# A minibinder against a MarR family regulator

The target is a DNA-binding MarR family transcriptional regulator from Pseudomonadota. Its site is mostly helical, with nonpolar patches among charged side chains.

Target sequence: MGFLLRRAYQRHLGLFSSMMVEDLTAMQFATLAKLEEVGETSQNRLGRLTAMDVATVKGVVGRLQGRGMVEKRRVPEDRRMTVIGLTDTGRTVLQRAKTCAATACEETLAPLSPEERHDLMSLLQKIT

Starting binder, 87 residues: SNEELITKEQAERMMERASEQLAKAVKQGNGPPAQFYAMTLLLLSDVYEKIEKGKKVTYGDFIEEFLKQNPGQISKEELEEYLKANQ

A model of the two together, with the target as the first chain:
Amino acid sequence: MGFLLRRAYQRHLGLFSSMMVEDLTAMQFATLAKLEEVGETSQNRLGRLTAMDVATVKGVVGRLQGRGMVEKRRVPEDRRMTVIGLTDTGRTVLQRAKTCAATACEETLAPLSPEERHDLMSLLQKIT
Amino acid sequence: SNEELITKEQAERMMERASEQLAKAVKQGNGPPAQFYAMTLLLLSDVYEKIEKGKKVTYGDFIEEFLKQNPGQISKEELEEYLKANQ
């Protein structure tokens, strides 16, 4: 079972990667999506919200900033506090990425009938 | 550097850290980070087994294999930074 779950995820990741805009990785996509969900937040809090270790969230944010998708801003009420937020470019890229992610999900499940997809989702929900 | 050998002790430490990071990510229900730590742990266990058999594995070997098996999970540079921080 563990082998099959790993292969299923790796198939999905391959489809996700092949369809994704701007060469976003799954980690980068998750970070942008979290920022949209919660708004501006500190890098440390973003790491906690995404469950990424300190080095990983720092690296992911740095690459997204270098690509103009996120920006750092000092909080006027606390000049020692820096928050990370989506840029307009980041919001636009994220919306396209969500469409690509949805398409990747459809393709991952393409070998399954609608009934089989429903059963798979029910069974996965029972064990998660 | 990527040309450096992974020591048995480094593999053990990285596996311990990846295991802890995986547990936190699973508890929080975050898919991409949980998968990253799970694949890292699985591939590190393969490295540990090779080292136990006397084989030499570099950080570059690990990175190449990880990216081959998990295209689009994380960037090469982010993976390099992760390994350096957790070795």

All complexes were modeled, so structures and binding outcomes alike are predictions rather than measurements. Each variant was made from the best design so far, the template. Residues belong to the binder unless marked as the target's.

## Helix 1 and helix 4

The first variant was Q28→Y/Q35→L/E78→I/E81→T. Q28 had hydrogen-bonded to the backbone of target R48 and L49, and E78 had bonded to target Q28 and R63. Compared with the template, the variant lost predicted affinity. Y28 only grazed target A51, while I78 lay against target T56, G59 and V60. The missing polar bonds probably outweighed that packing.

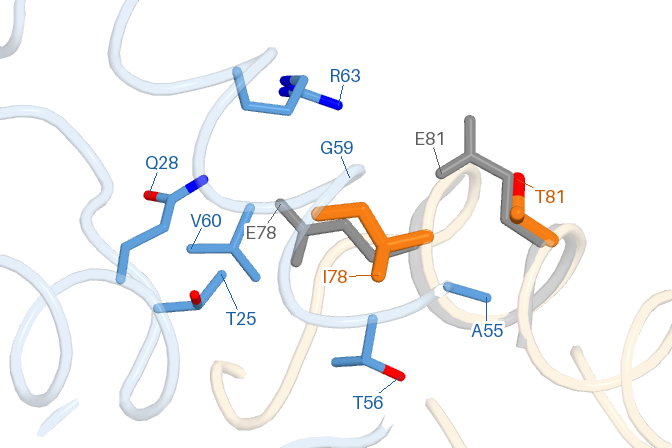
E78→I/E81→T near target Q28, V60 and R63, with old side chains gray, new ones orange and target residues blue. In every panel, a dashed line is a polar contact in that particular model; a bond that most other predictions lack is treated as absent in the text.

In Q28→D/F36→L/P71→E/A85→N, the same backbone-binding glutamine changed along with F36, which had rested on target M27. Predicted binding was severely compromised. No reliable complex emerged, but aspartate cannot donate glutamine's hydrogen bonds, and leucine may have covered the methionine less well.

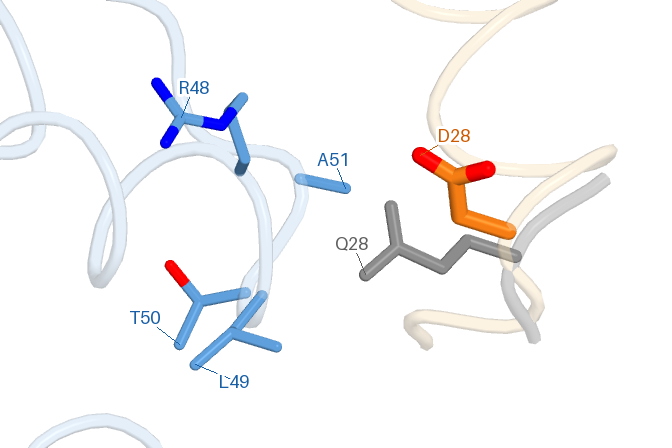
Q28→D beside target R48, L49, T50 and A51.

Q28→H/N70→I paired that glutamine with a loop residue that had skimmed target Q10 and L13. Modeled affinity afterward was reduced. I70 settled against target L13, but H28 kept only the bond to target R48, and N30 left target T50 and A51, suggesting a loosened edge.

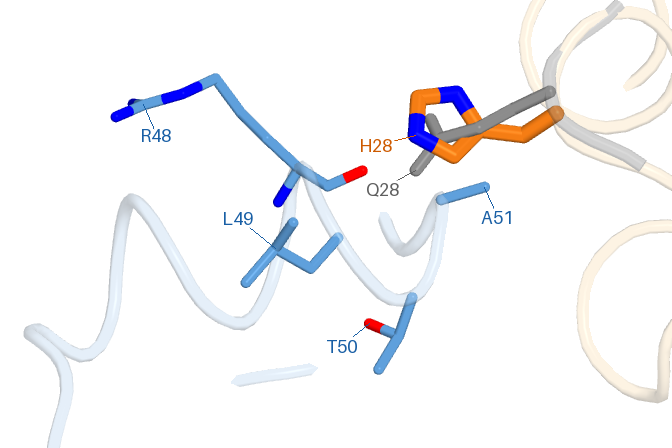
Q28→H alongside target residues R48 to A51.

## Around target M27, D53 and R63

Q35→R/I74→E/E78→Q/Y82→F replaced residues touching target Y9, M27, R63 and D53, respectively. Against the template, it showed a large predicted loss of affinity. The binder could not be placed reliably, perhaps because a charge now faced the methionine and a salt bridge was gone.

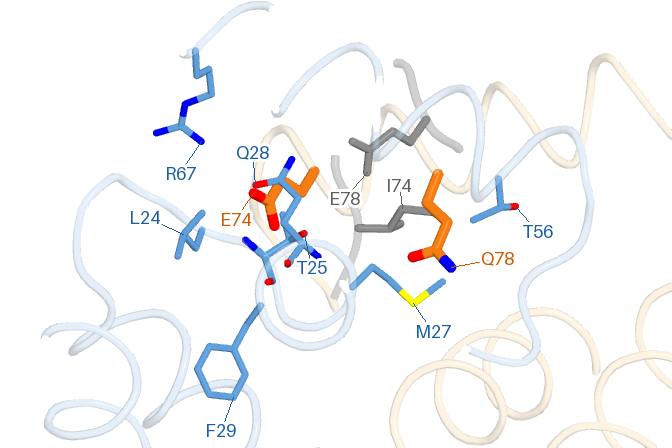
E78→Q/I74→E, superposed on the template, near target M27 and Q28.

Next came N30→D/Y37→I/S75→A/E78→F. Y37 had hydrogen-bonded to the backbone and side chain of target D53, while S75 and E78 had met target R63. Computed binding was badly compromised, with no dependable arrangement. Neither isoleucine nor phenylalanine can supply the lost side-chain bonds, which may explain it.

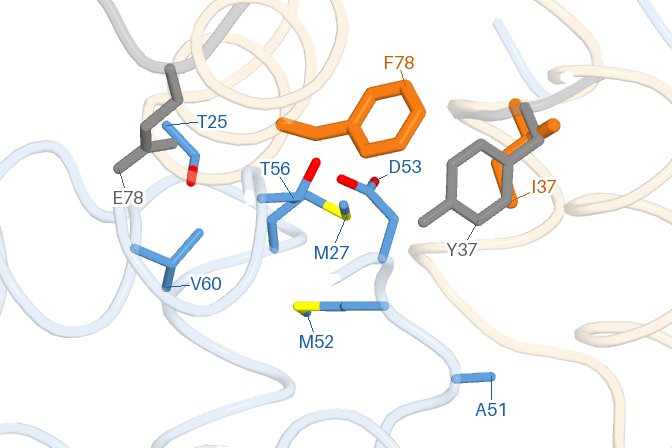
E78→F/Y37→I, superposed on the template, near target D53 and V60.

A25→R/N30→D/Q35→K/Y37→V also replaced that tyrosine, along with N30, which had leaned on target T50 and A51. Expected affinity fell sharply. The docking was uncertain; losing the tyrosine's bonds is a plausible cause, though N30→D was also common to both variants.

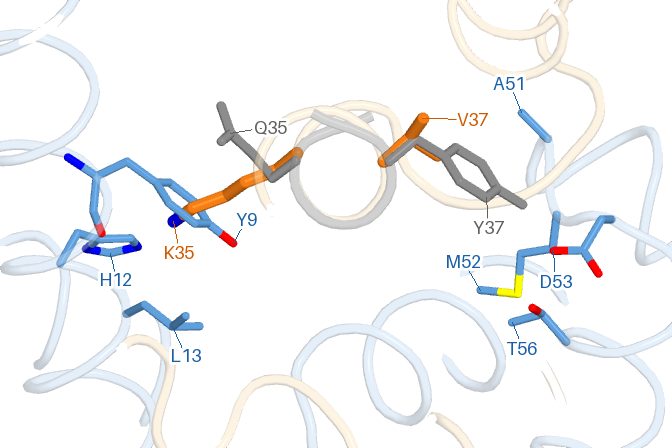
Y37→V/Q35→K, superposed on the template, near target Y9 and D53.

Q73→Y/E78→L changed the side chains hydrogen-bonded to target Y9 and Q28. Relative to the template, much predicted affinity was lost. No trustworthy complex formed, possibly because leucine could satisfy neither target Q28 nor R63.

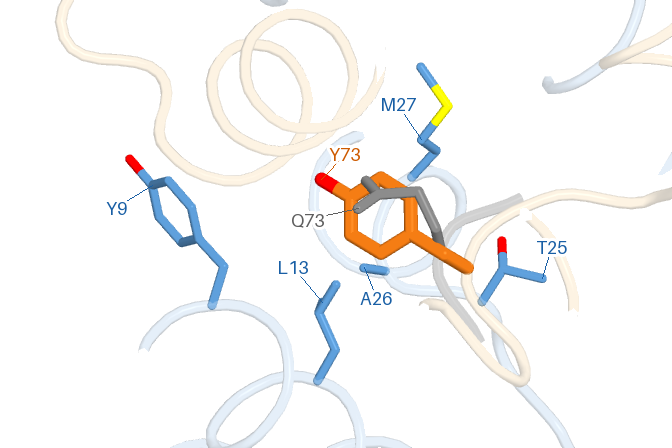
Q73→Y among target Y9, L13, A26 and M27.

A25→P/F36→L/E77→K/E78→K included both glutamates salt-bridged to target R63. Modeled binding was severely impaired, and the placement unresolved. The lysines probably repelled the arginine, and proline may have distorted helix 1.

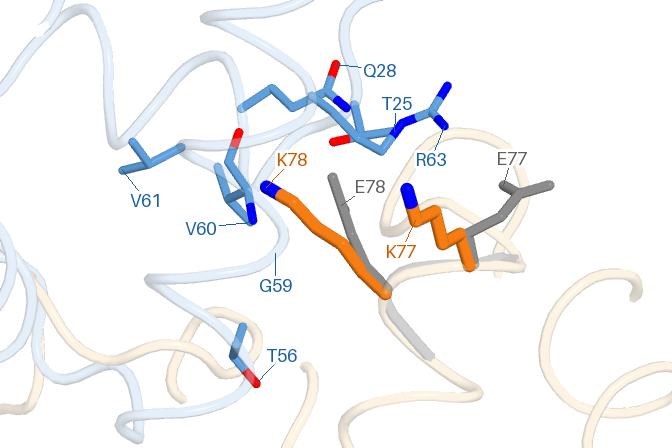
E78→K/E77→K, superposed on the template, near target Q28 and R63.

I74→K/Y82→F altered contacts with target M27 and D53. Predicted affinity dropped steeply, without a convincing complex. A charge against methionine seems a likelier cause than a missing hydroxyl, but neither edit was tested alone.

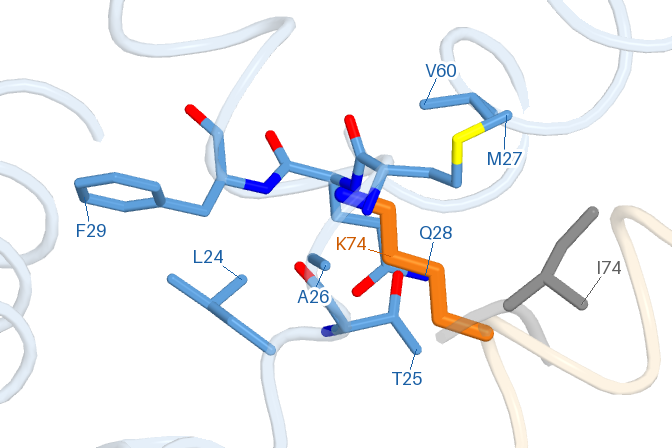
I74→K, superposed on the template, near target M27 and F29.

## Helix 2 and the interface loops

A25→E/Y37→Q/M39→R/Y82→M replaced both tyrosines at target D53 and the methionine against target R6. The computed loss of affinity from the template was large. No binding mode was clear; the tyrosines were probably missed, and R39 may have repelled target R6.

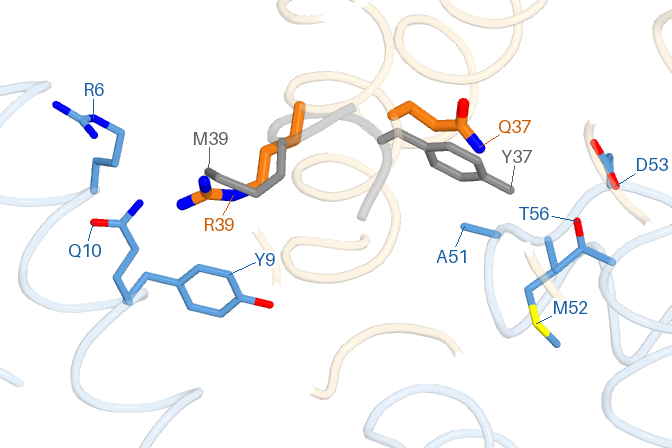
M39→R/Y37→Q near target R6, Y9 and D53.

In A25→L/Q35→F/Q69→D/E81→D, Q35 had lain against target Y9, and the others had made only glancing contacts. Predicted binding was heavily compromised. L25 met target A51, F35 met target Y9, and the D69 backbone bonded to target Q10. However, Q28 and N30 lost target A51, and Q73 lost its bond to target Y9. These mixed changes do not readily explain so large a drop.

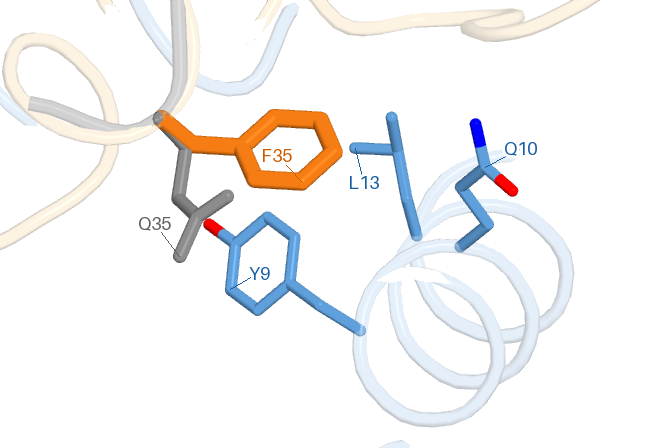
Q35→F beside target Y9, Q10 and L13.

P32→V/G72→M/S75→H/A85→M followed. P32 had sat against target A26 and A30, and G72 had paired backbones with target A26. Expected affinity was greatly reduced, and the binder's position indeterminate. Perhaps the loop needed glycine's conformational freedom.

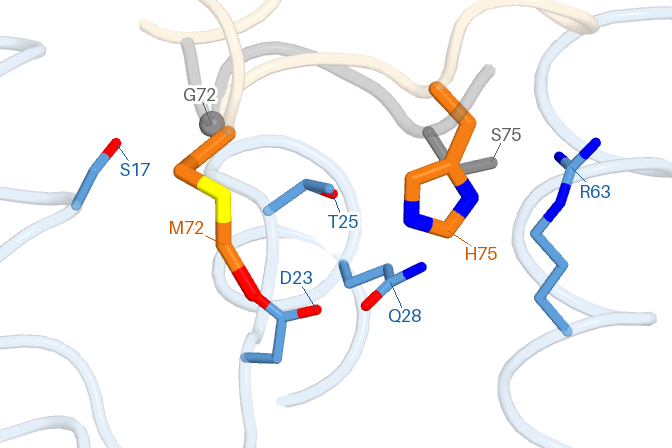
S75→H/G72→M near target S17, T25 and R63.

Q28→E/I74→K put charges where the template had met the target's R48–L49 backbone and M27. The variant fell far below the template in predicted affinity. Without a reliable complex, the suspects are a lost hydrogen-bond donor and, again, a charge at position 74.

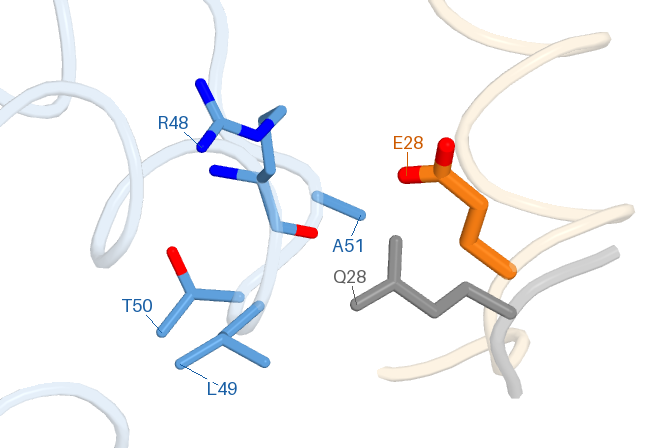
Q28→E near target R48, L49 and A51.

In N30→E/Q35→R/Q69→E/Q73→Y, Q35 and Q73 had both touched target Y9, and N30 target T50 and A51. Modeled binding was badly weakened. Y73 made backbone bonds to target A26 and M27, but neither glutamate found a steady partner, R35 merely brushed target Y9, and M39 left target R6. The bulkier residues may have shifted helix 2.

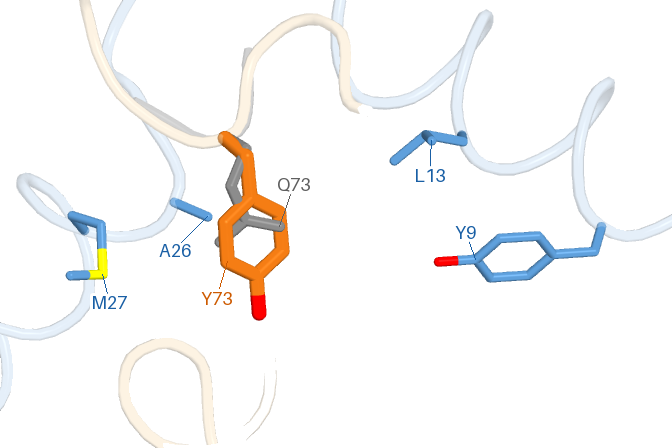
Q73→Y with target Y9, L13, A26 and M27.

Q35→R/M39→L/E77→D/N86→K changed contacts with target Y9, R6, R63 and, marginally, D53. Computed affinity was much lower, with no settled docking. Arginine may have been unwelcome near target R6, and aspartate too short to bridge to target R63.

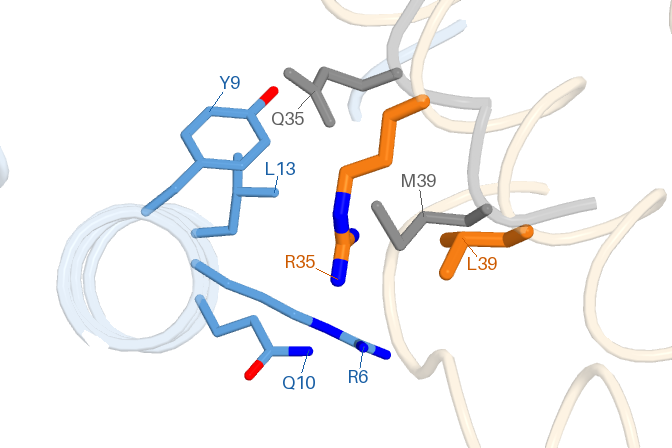
Q35→R/M39→L near target R6, Y9 and Q10.

N30→E/P32→T edited the asparagine against target T50 and A51 and the proline against target A26 and A30. Compared with the template, this binder gained predicted affinity, and it became the new template. E30 kept the packing and formed a salt bridge with target K34. T32 added target M27 to its contacts, and Q73 gained a backbone bond to target A26, although S75 left target R63. Charge pairing and a closer fit may both have helped. E30 had found no partner in the earlier variant, so its value probably depended on the accompanying edits.

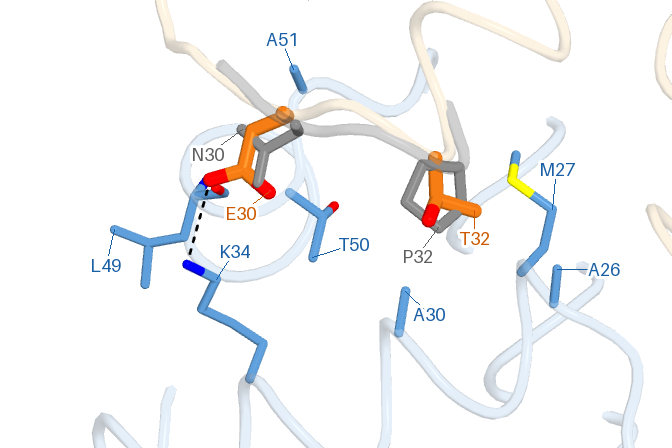
N30→E/P32→T near target M27, A30, K34 and T50.

On that template came E16→K/Q35→G/K53→A/Q73→L. Q35 had touched target Y9, and Q73 had bonded to it while resting on target L13; E16 and K53 had no steady target partners. Predicted binding improved, and all four edits were carried forward. L73 lost the bond to target Y9 but kept the packing and backbone bonds, while G35 scarcely reached that tyrosine. Leucine may suit the nonpolar surface at target L13, but the contacts do not clearly explain the gain.

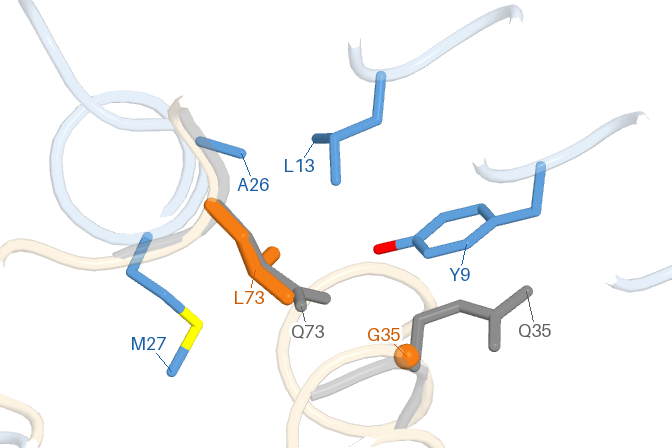
Q73→L/Q35→G near target Y9, L13, A26 and M27.

I74→W/E78→K replaced the isoleucine on target M27 and the glutamate bonded to target Q28 and R63. Predicted affinity was drastically reduced. No credible complex resulted; tryptophan may have been too large, and lysine probably repelled the arginine.

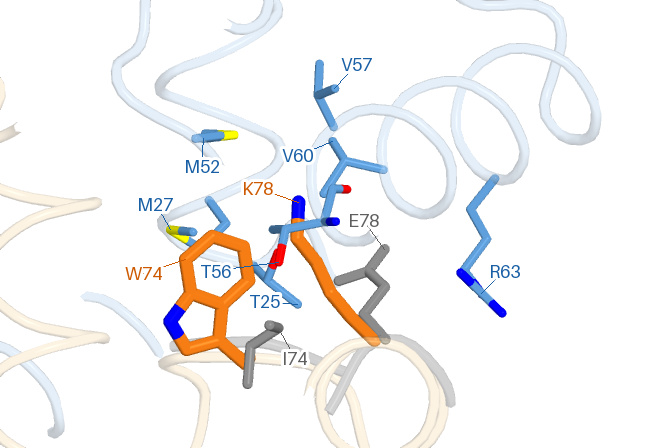
E78→K/I74→W, superposed on the template, near target M27, V60 and R63.

## The whole interface

The best design combined N30→E/P32→T with E16→K/Q35→G/K53→A/Q73→L and was predicted to bind far better than the start.

Final binder: SNEELITKEQAERMMKRASEQLAKAVKQGEGTPAGFYAMTLLLLSDVYEKIEAGKKVTYGDFIEEFLKQNPGLISKEELEEYLKANQ

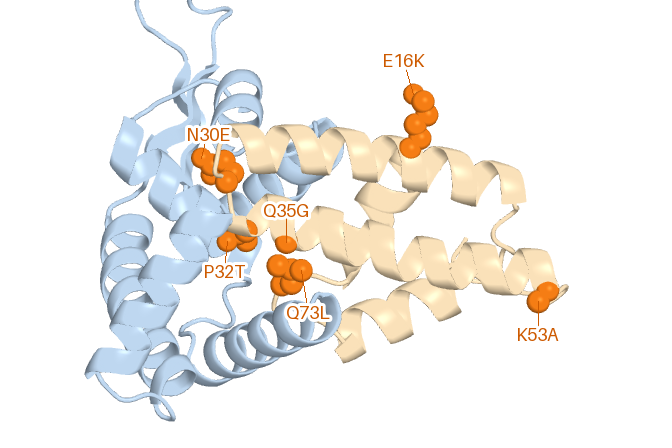
The final complex, with the target pale blue, the binder pale orange and side chains that differ from the start as orange spheres.

The predictions favor a snug, uncharged cover for target M27, made here by T32, P33, F36 and I74. Beside it, G72 and L73 pair backbones with target A26 and M27, and the leucine rests on target L13. Around that center they favor specific polar partners: a hydrogen-bond donor, preferably glutamine, at 28 for the target R48 backbone, glutamate at 30 for target K34, tyrosines at 37 and 82 for target D53, and glutamate at 78 for target Q28 and R63. E81 also paired with that arginine in the final model.

They disfavor charge or extra bulk at 74, positive side chains at 35, 39, 77 and 78, and exchanging the polar bonds of Q28, Y37 or E78 for packing alone. Every variant carried several edits, so each of these single-position preferences remains an inference.